# Mutating a minibinder against a phage head-tail connector protein

A surface that mixes acidic, basic and nonpolar side chains poses an awkward chemical problem. A binder has to cover the greasy parts without stranding a charge, and any polar group it pulls out of water needs a new partner. Here that surface, part helix and part loop, belonged to a phage head-tail connector protein from Carnobacteriaceae, possibly just one domain of it.

Target sequence: MLTLQDVKLLLGIKSVDRDDLLNLLIKTAETQLMGRLASAGVDAIPDELHYIVVELTVARYNRIGSEGMESESVEGHSAKYRTDDFAPYEKAISAYLTRNTIPKVGVVRFI

The starting binder, 65 residues long: GSSPSEDEYMSELFPLFLRVFRRFLEKGIDDSEVLKVLEYLPPEMLERMLREVREIEAEARRSSS

All structures and binding outcomes below came from computation, and none was measured. Each trial mutated the reference, meaning the best design up to that point, and was compared with it. The first reference was the starting binder, which the model could not place on the target with confidence.

## Trial 1: E12G/K36E

E12G/K36E scored below the reference. Gly12 removed an acid from binder helix 1, while Glu36 reversed a charge in helix 2. Glycine tends to destabilize helices, which may have mattered, but neither design had a reliable placement from which to read contacts.

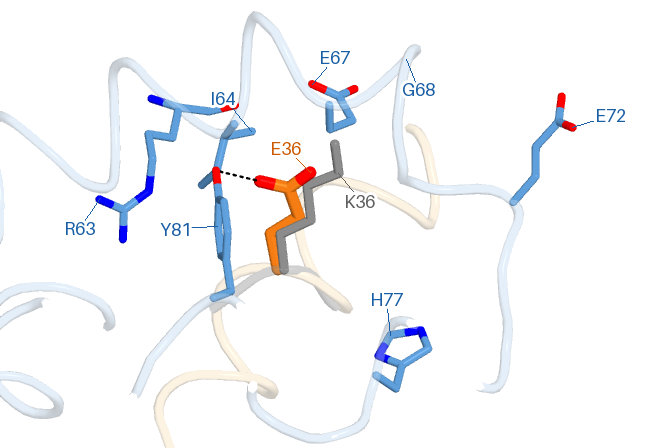
K36E near target Arg63, Ile64, Glu67 and Glu72, with the old side chain in gray, the new one in orange and target residues in blue. Dashes in these pictures mark polar contacts in a single prediction; the text counts only contacts that most of the models share.

## Trial 2: Y9L/V20R

The pair Y9L/V20R was expected to reduce affinity. Both mutations fell in binder helix 1, one exchanging an aromatic ring for an aliphatic group and the other a small hydrophobe for a long cation. The binding mode remained uncertain, so contacts offered no explanation.

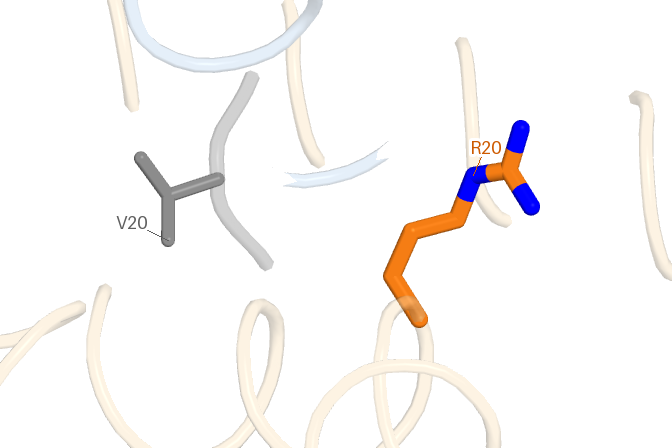
V20R, with the old binder laid onto the new pose and no target residue near enough to draw.

## Trial 3: S5A/K36E

With S5A/K36E, the design scored below the reference. Ala5 removed a hydroxyl from the binder's N-terminal loop, and the complex was still poorly defined. K36E had now appeared in two losing pairs, which cast suspicion on the charge reversal without isolating it.

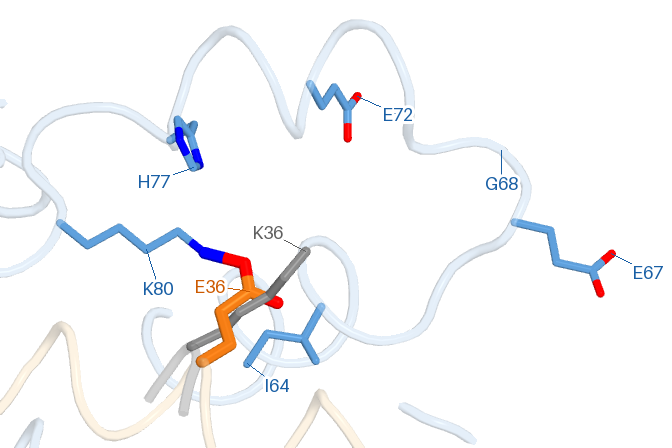
K36E near target Ile64, Glu67, Gly68 and Glu72.

## Trial 4: L46I/E57D

Predicted affinity fell with L46I/E57D. These mutations in binder helix 3 looked conservative, although isoleucine and aspartate both favor helices less than the residues they replaced. No trustworthy interface emerged to show whether that mattered.

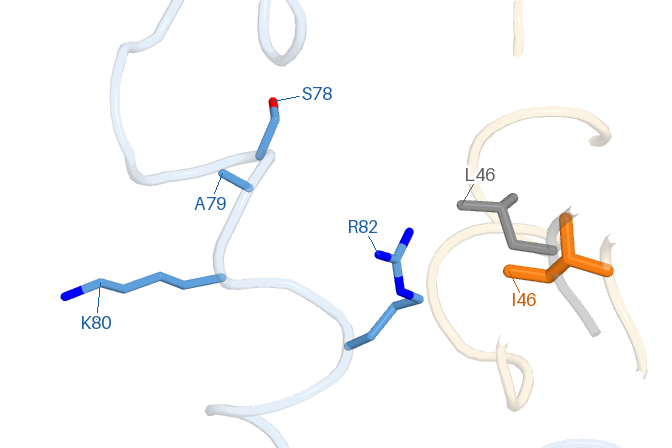
L46I near target Ser78, Ala79, Lys80 and Arg82.

## Trial 5: L35S/P42R

L35S/P42R came in below the reference. Ser35 took a hydrophobic side chain out of binder helix 2, and Arg42 replaced a rigid proline in the loop after it. The model again found no convincing fit, leaving the cause open.

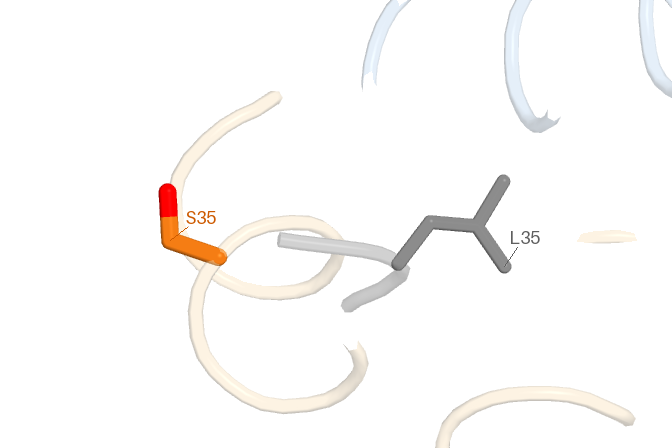
L35S, with the old binder superposed on the new pose and no target residue within drawing range.

## Trial 6: L13D/Y40L

Combining L13D with Y40L was expected to reduce affinity. Asp13 put a charge where binder helix 1 had been nonpolar, and Leu40 removed a ring and hydroxyl from helix 2. With the placement unresolved, neither could be tied to a lost interaction. The starting binder remained the reference.

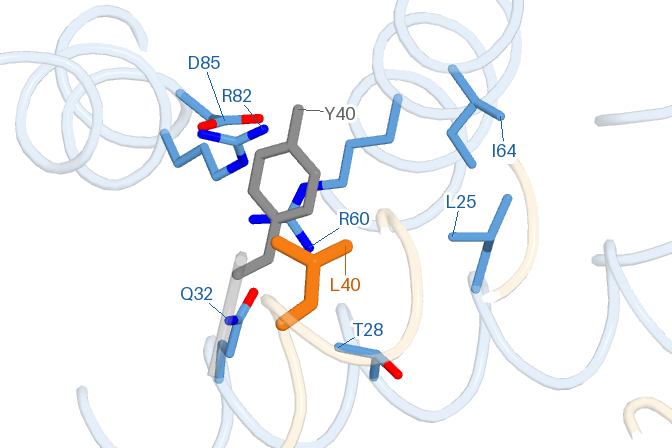
Y40L near target Thr28, Gln32, Arg60, Ile64 and Arg82.

## Trial 7: R19H/L46Q

R19H/L46Q scored far above the reference, and both mutations were carried forward. The binder now had a placement worth interpreting. Gln46, in helix 3, formed a hydrogen bond to the backbone of target Lys80, while His19, in helix 1, made no consistent contact with the target.

Loops often leave backbone polar groups exposed, and a glutamine amide can pair with them in a way that neither leucine nor the isoleucine of trial 4 can. That made Gln46 the more visible explanation, but an indirect benefit from replacing Arg19 could not be excluded.

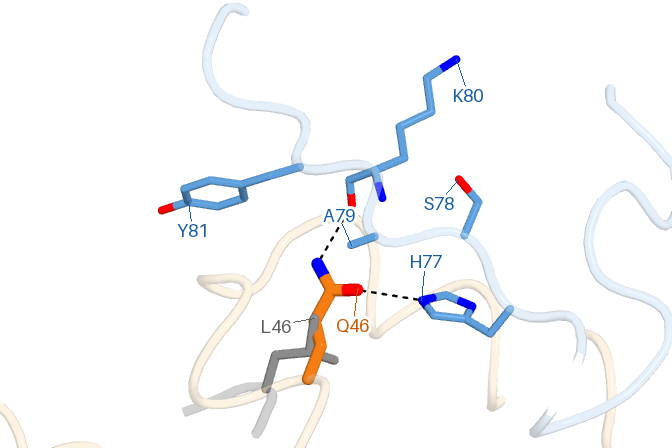
L46Q beside target His77, Ser78, Ala79, Lys80 and Tyr81.

## Trial 8: E39Q/L50I

E39Q/L50I was expected to enhance affinity, and this design became the reference. Glu39, in binder helix 2, had formed a salt bridge with target Arg82 but also sat close to the like charge of target Glu67. Gln39 gave up the salt bridge and hydrogen-bonded to Glu67. It kept the backbone-to-backbone hydrogen bond with Arg82 and lay against both Arg82 and Lys80.

A neutral amide plausibly suited a spot flanked by opposite charges, since it could bond to either and repel neither. Meanwhile, binder position 50 in helix 3 switched partners from target Val74 to His77, so the gain belonged to the pair.

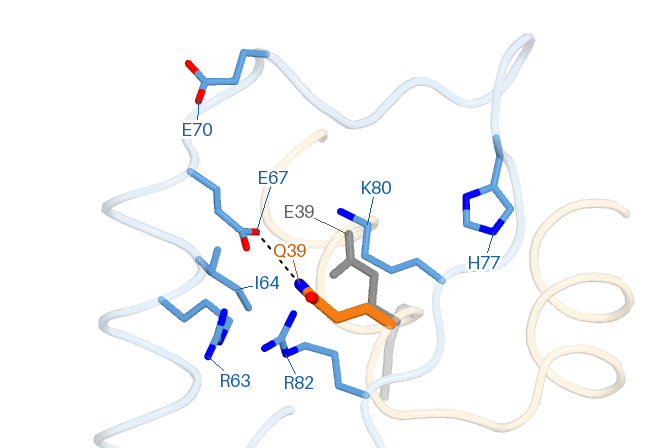
E39Q among target Glu67, Lys80 and Arg82.

## Trial 9: E33P/L41V

E33P/L41V left predicted affinity about unchanged and was not kept. Glu33, in binder helix 2, had made a salt bridge with target Arg18 and touched Ile64, whereas Pro33 rested against Leu21. In the binder loop, Leu41 had only grazed target Thr28, Gln32 and Tyr81, and Val41 brushed Tyr81 alone. Binder Gln39 also lost its hydrogen bond to Glu67.

Either these polar interactions were worth little or the new nonpolar contact offset their loss.

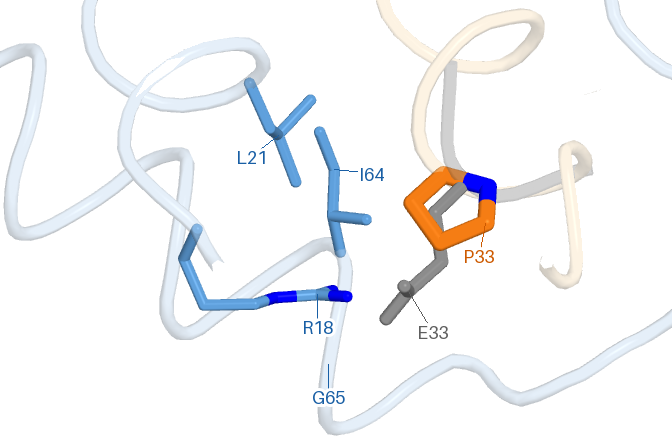
E33P near target Arg18, Leu21 and Ile64.

## Trial 10: L35T/K36N

The neighboring mutations L35T/K36N scored below the reference. In binder helix 2, Leu35 had lain along target Glu72, Ser73 and Val74, and the smaller Thr35 had no lasting partner. Lys36 had reached target Ile64, Glu67 and Glu72 and hydrogen-bonded to the backbone of Gly68. Asn36 retained Ile64 and found a hydrogen bond to Ser71 instead.

The likely reading was that this stretch rewarded reach. A long cation at position 36 also suited the nearby glutamates, consistent with the earlier K36E losses.

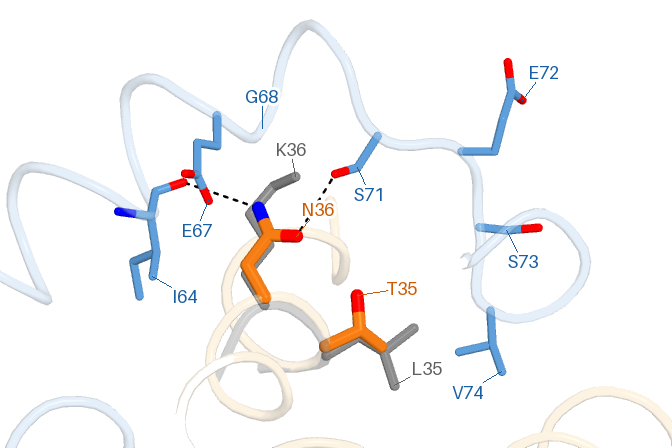
K36N and L35T beside target Ile64, Glu67, Gly68, Ser71, Glu72 and Val74.

## Trial 11: S2P/F24Y

Affinity was expected to rise with S2P/F24Y, so both mutations joined the reference. Ser2, in the binder's N-terminal loop, had no persistent contact, while Pro2 made a backbone-to-backbone hydrogen bond with target Arg36. Position 24 stayed at the rim of helix 1: phenylalanine had skimmed target Arg18, Asp20 and Leu21, and tyrosine skimmed Asp17, Asp20 and Leu21. Elsewhere, binder Ser32 gained contact with target Ser71.

Proline may have steadied the terminus, and a hydroxyl may have suited the polar rim, but the trial did not separate these effects.

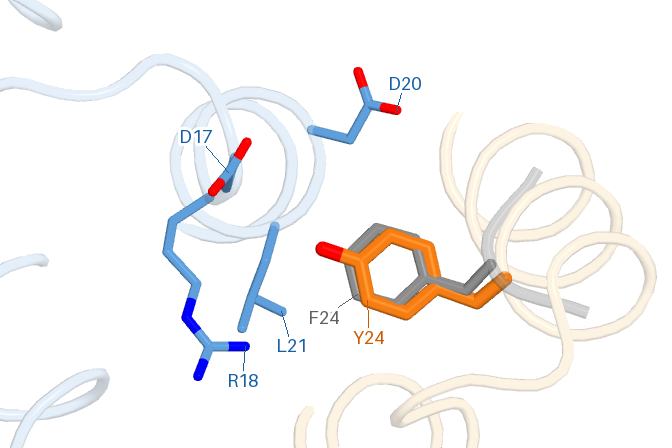
F24Y near target Asp17, Arg18, Asp20 and Leu21.

## Trial 12: R23Y/V34F

R23Y/V34F was expected to reduce affinity sharply. Arg23, in binder helix 1, had formed a salt bridge with target Asp20, and Tyr23 found nothing to replace it. In helix 2, Val34 had lightly touched target Leu21 and Leu24, while Phe34 pressed against Leu24. Binder Ser32 lost target Ser71 and Glu72, and binder Leu35 lost Ser73.

The larger ring may have nudged helix 2 away from the target loop, although the missing salt bridge could have mattered as much.

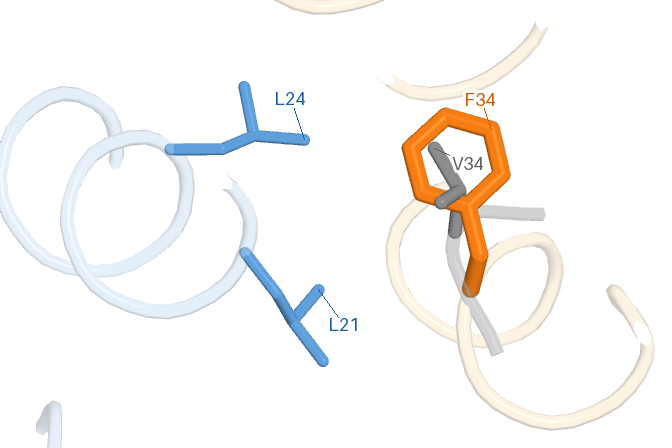
V34F next to target Leu21 and Leu24.

## Trial 13: V37L/I50V

The design carrying V37L/I50V scored below the reference. Leu37, in binder helix 2, touched the same target residues as Val37, namely Leu24 and Leu25, so its extra carbon won no new partner. Val50 left target His77 for Val74. Binder Ser32 and Leu35 shed the same loop contacts as in trial 12.

Both leucine and valine at position 50 had now contacted Val74 rather than His77, suggesting that isoleucine's particular shape mattered. Crowding at position 37 was another possible cause.

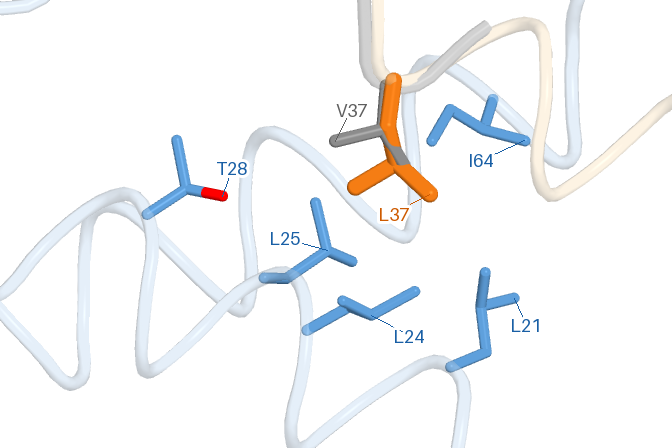
V37L among target Leu21, Leu24, Leu25, Thr28 and Ile64.

## Trial 14: E12V/L16M

E12V/L16M fell far below the reference. In binder helix 1, Glu12 had made a salt bridge with target Lys27, and Leu16 had nestled against Leu24 and Lys27. Neither Val12 nor Met16 held a regular contact. The binder settled in a different position, and its Pro4 came away from target Thr31, Gln32 and Gly35.

The original residues probably worked together, one pairing with the lysine's charge and the other covering its hydrocarbon stem. Valine could not do the former, and flexible methionine may have been poorer at the latter.

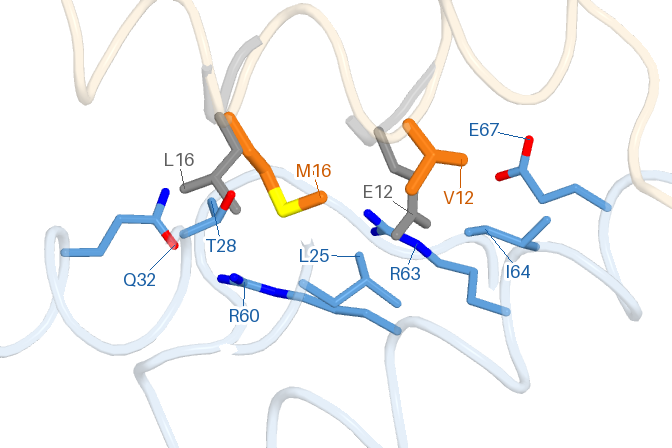
L16M and E12V, with the old binder laid onto the new pose, near target Leu25, Thr28, Gln32, Arg60 and Ile64.

## Trial 15: P2G/D30S

A drop in affinity was predicted for P2G/D30S. Gly2 preserved the backbone hydrogen bond with target Arg36, and binder loop position 30 had no stable target partner as either aspartate or serine. Binder Ser32 lost its contact with target Ser71.

The contacts explained little here. Glycine may have made the terminus more costly to order, or Asp30 may have supported the binder's own loop.

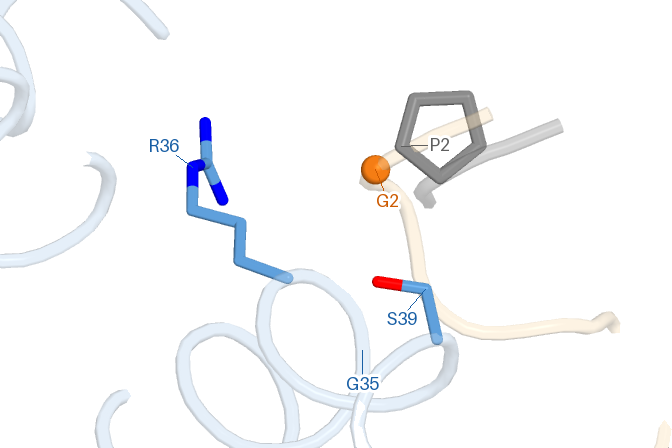
P2G near target Gly35, Arg36 and Ser39.

## Trial 16: S32R/E33P

S32R/E33P scored about level with the reference, which stayed in place. Ser32, in binder helix 2, had touched target Ser71 and Glu72. Arg32 lay against Met69 and Glu72 and hydrogen-bonded to the Met69 backbone. Pro33 also contacted Met69, giving up Ile64 and the salt bridge with Arg18, while binder Lys36 gained salt bridges with target Glu67 and Glu72.

Gains and losses apparently balanced. As in trial 9, the Arg18 salt bridge looked replaceable.

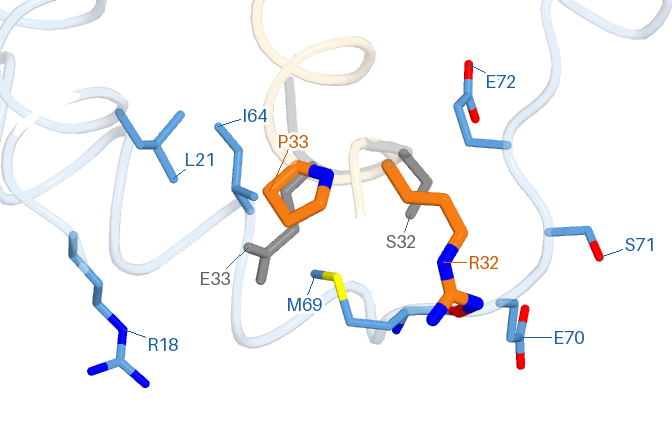
S32R and E33P near target Arg18, Ile64, Met69, Ser71 and Glu72.

## Trial 17: L13W/E57W

L13W/E57W was expected to reduce affinity. In binder helix 1, Trp13 kept leucine's contacts with target Lys27 and Thr28, added Leu24 and hydrogen-bonded to Thr28. In helix 3, however, Trp57 lost the contact that Glu57 had made with target Val74. Binder Ser32, Leu35 and Leu38 also parted from target Ser71, Ser73 and His77, respectively.

The local gain at position 13 seemed outweighed by loosening along the target's 71–77 stretch, though either tryptophan could have caused that.

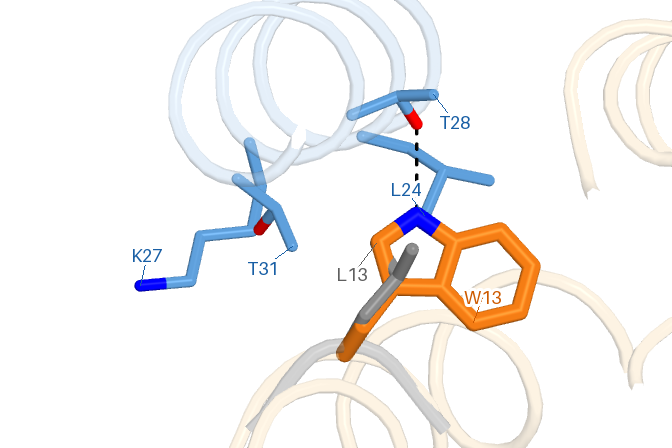
L13W beside target Leu24, Lys27, Thr28 and Thr31.

## The best design

The best design came from trial 11 and carried S2P/R19H/F24Y/E39Q/L46Q/L50I. It scored far above the starting binder, and its interface was predicted with confidence.

Final sequence: GPSPSEDEYMSELFPLFLHVFRRYLEKGIDDSEVLKVLQYLPPEMQERMIREVREIEAEARRSSS

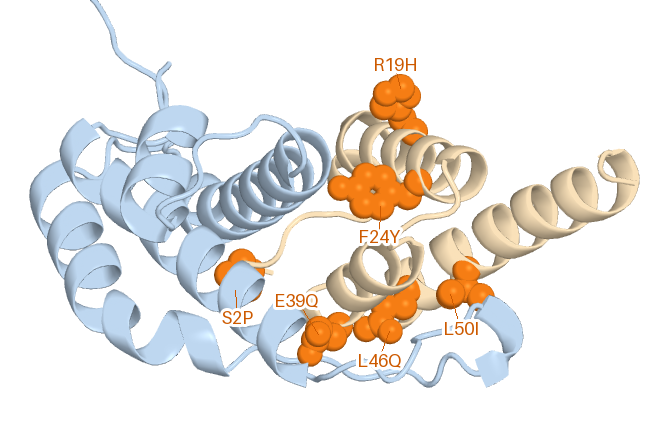
The whole final complex, with the target in pale blue, the binder in pale orange and side chains that differ from the start as orange spheres.

## What this target wants from a binder

Along the target helix running from Asp20 to Gly35, the predictions favored moderate-sized hydrophobes flanked by matching charges. Binder Leu13, Leu16, Phe17 and Val37 together covered target Leu24, Leu25, Lys27 and Thr28, while binder Glu12 and Arg23 paired with target Lys27 and Asp20. Binder Pro2 and Pro4 extended the interface toward target Arg36.

Around target residues 64–82, the predictions favored side chains with reach and polar groups able to bond to backbone. Binder Leu35 lay along target residues 72–74, Lys36 bonded to the Gly68 backbone, and Leu38 and Ile50 met His77. Neutral amides fitted binder positions 39 and 46, with Gln39 bonding to target Glu67 and Arg82, and Gln46 to His77 and the Lys80 backbone. Binder Tyr40 sat against target Arg60, Arg63 and Arg82.

The predictions disfavored pairs that put an acid at binder position 36, shortened 35 and 36, removed the charge at 12 or 23, or added bulk at 34, 37, or 13 and 57. Position 33 was more forgiving. Because every trial changed two residues, these preferences remained inferences, but several losing designs shared one warning sign: binder helix 2 had lost contact with target Ser71 and Ser73.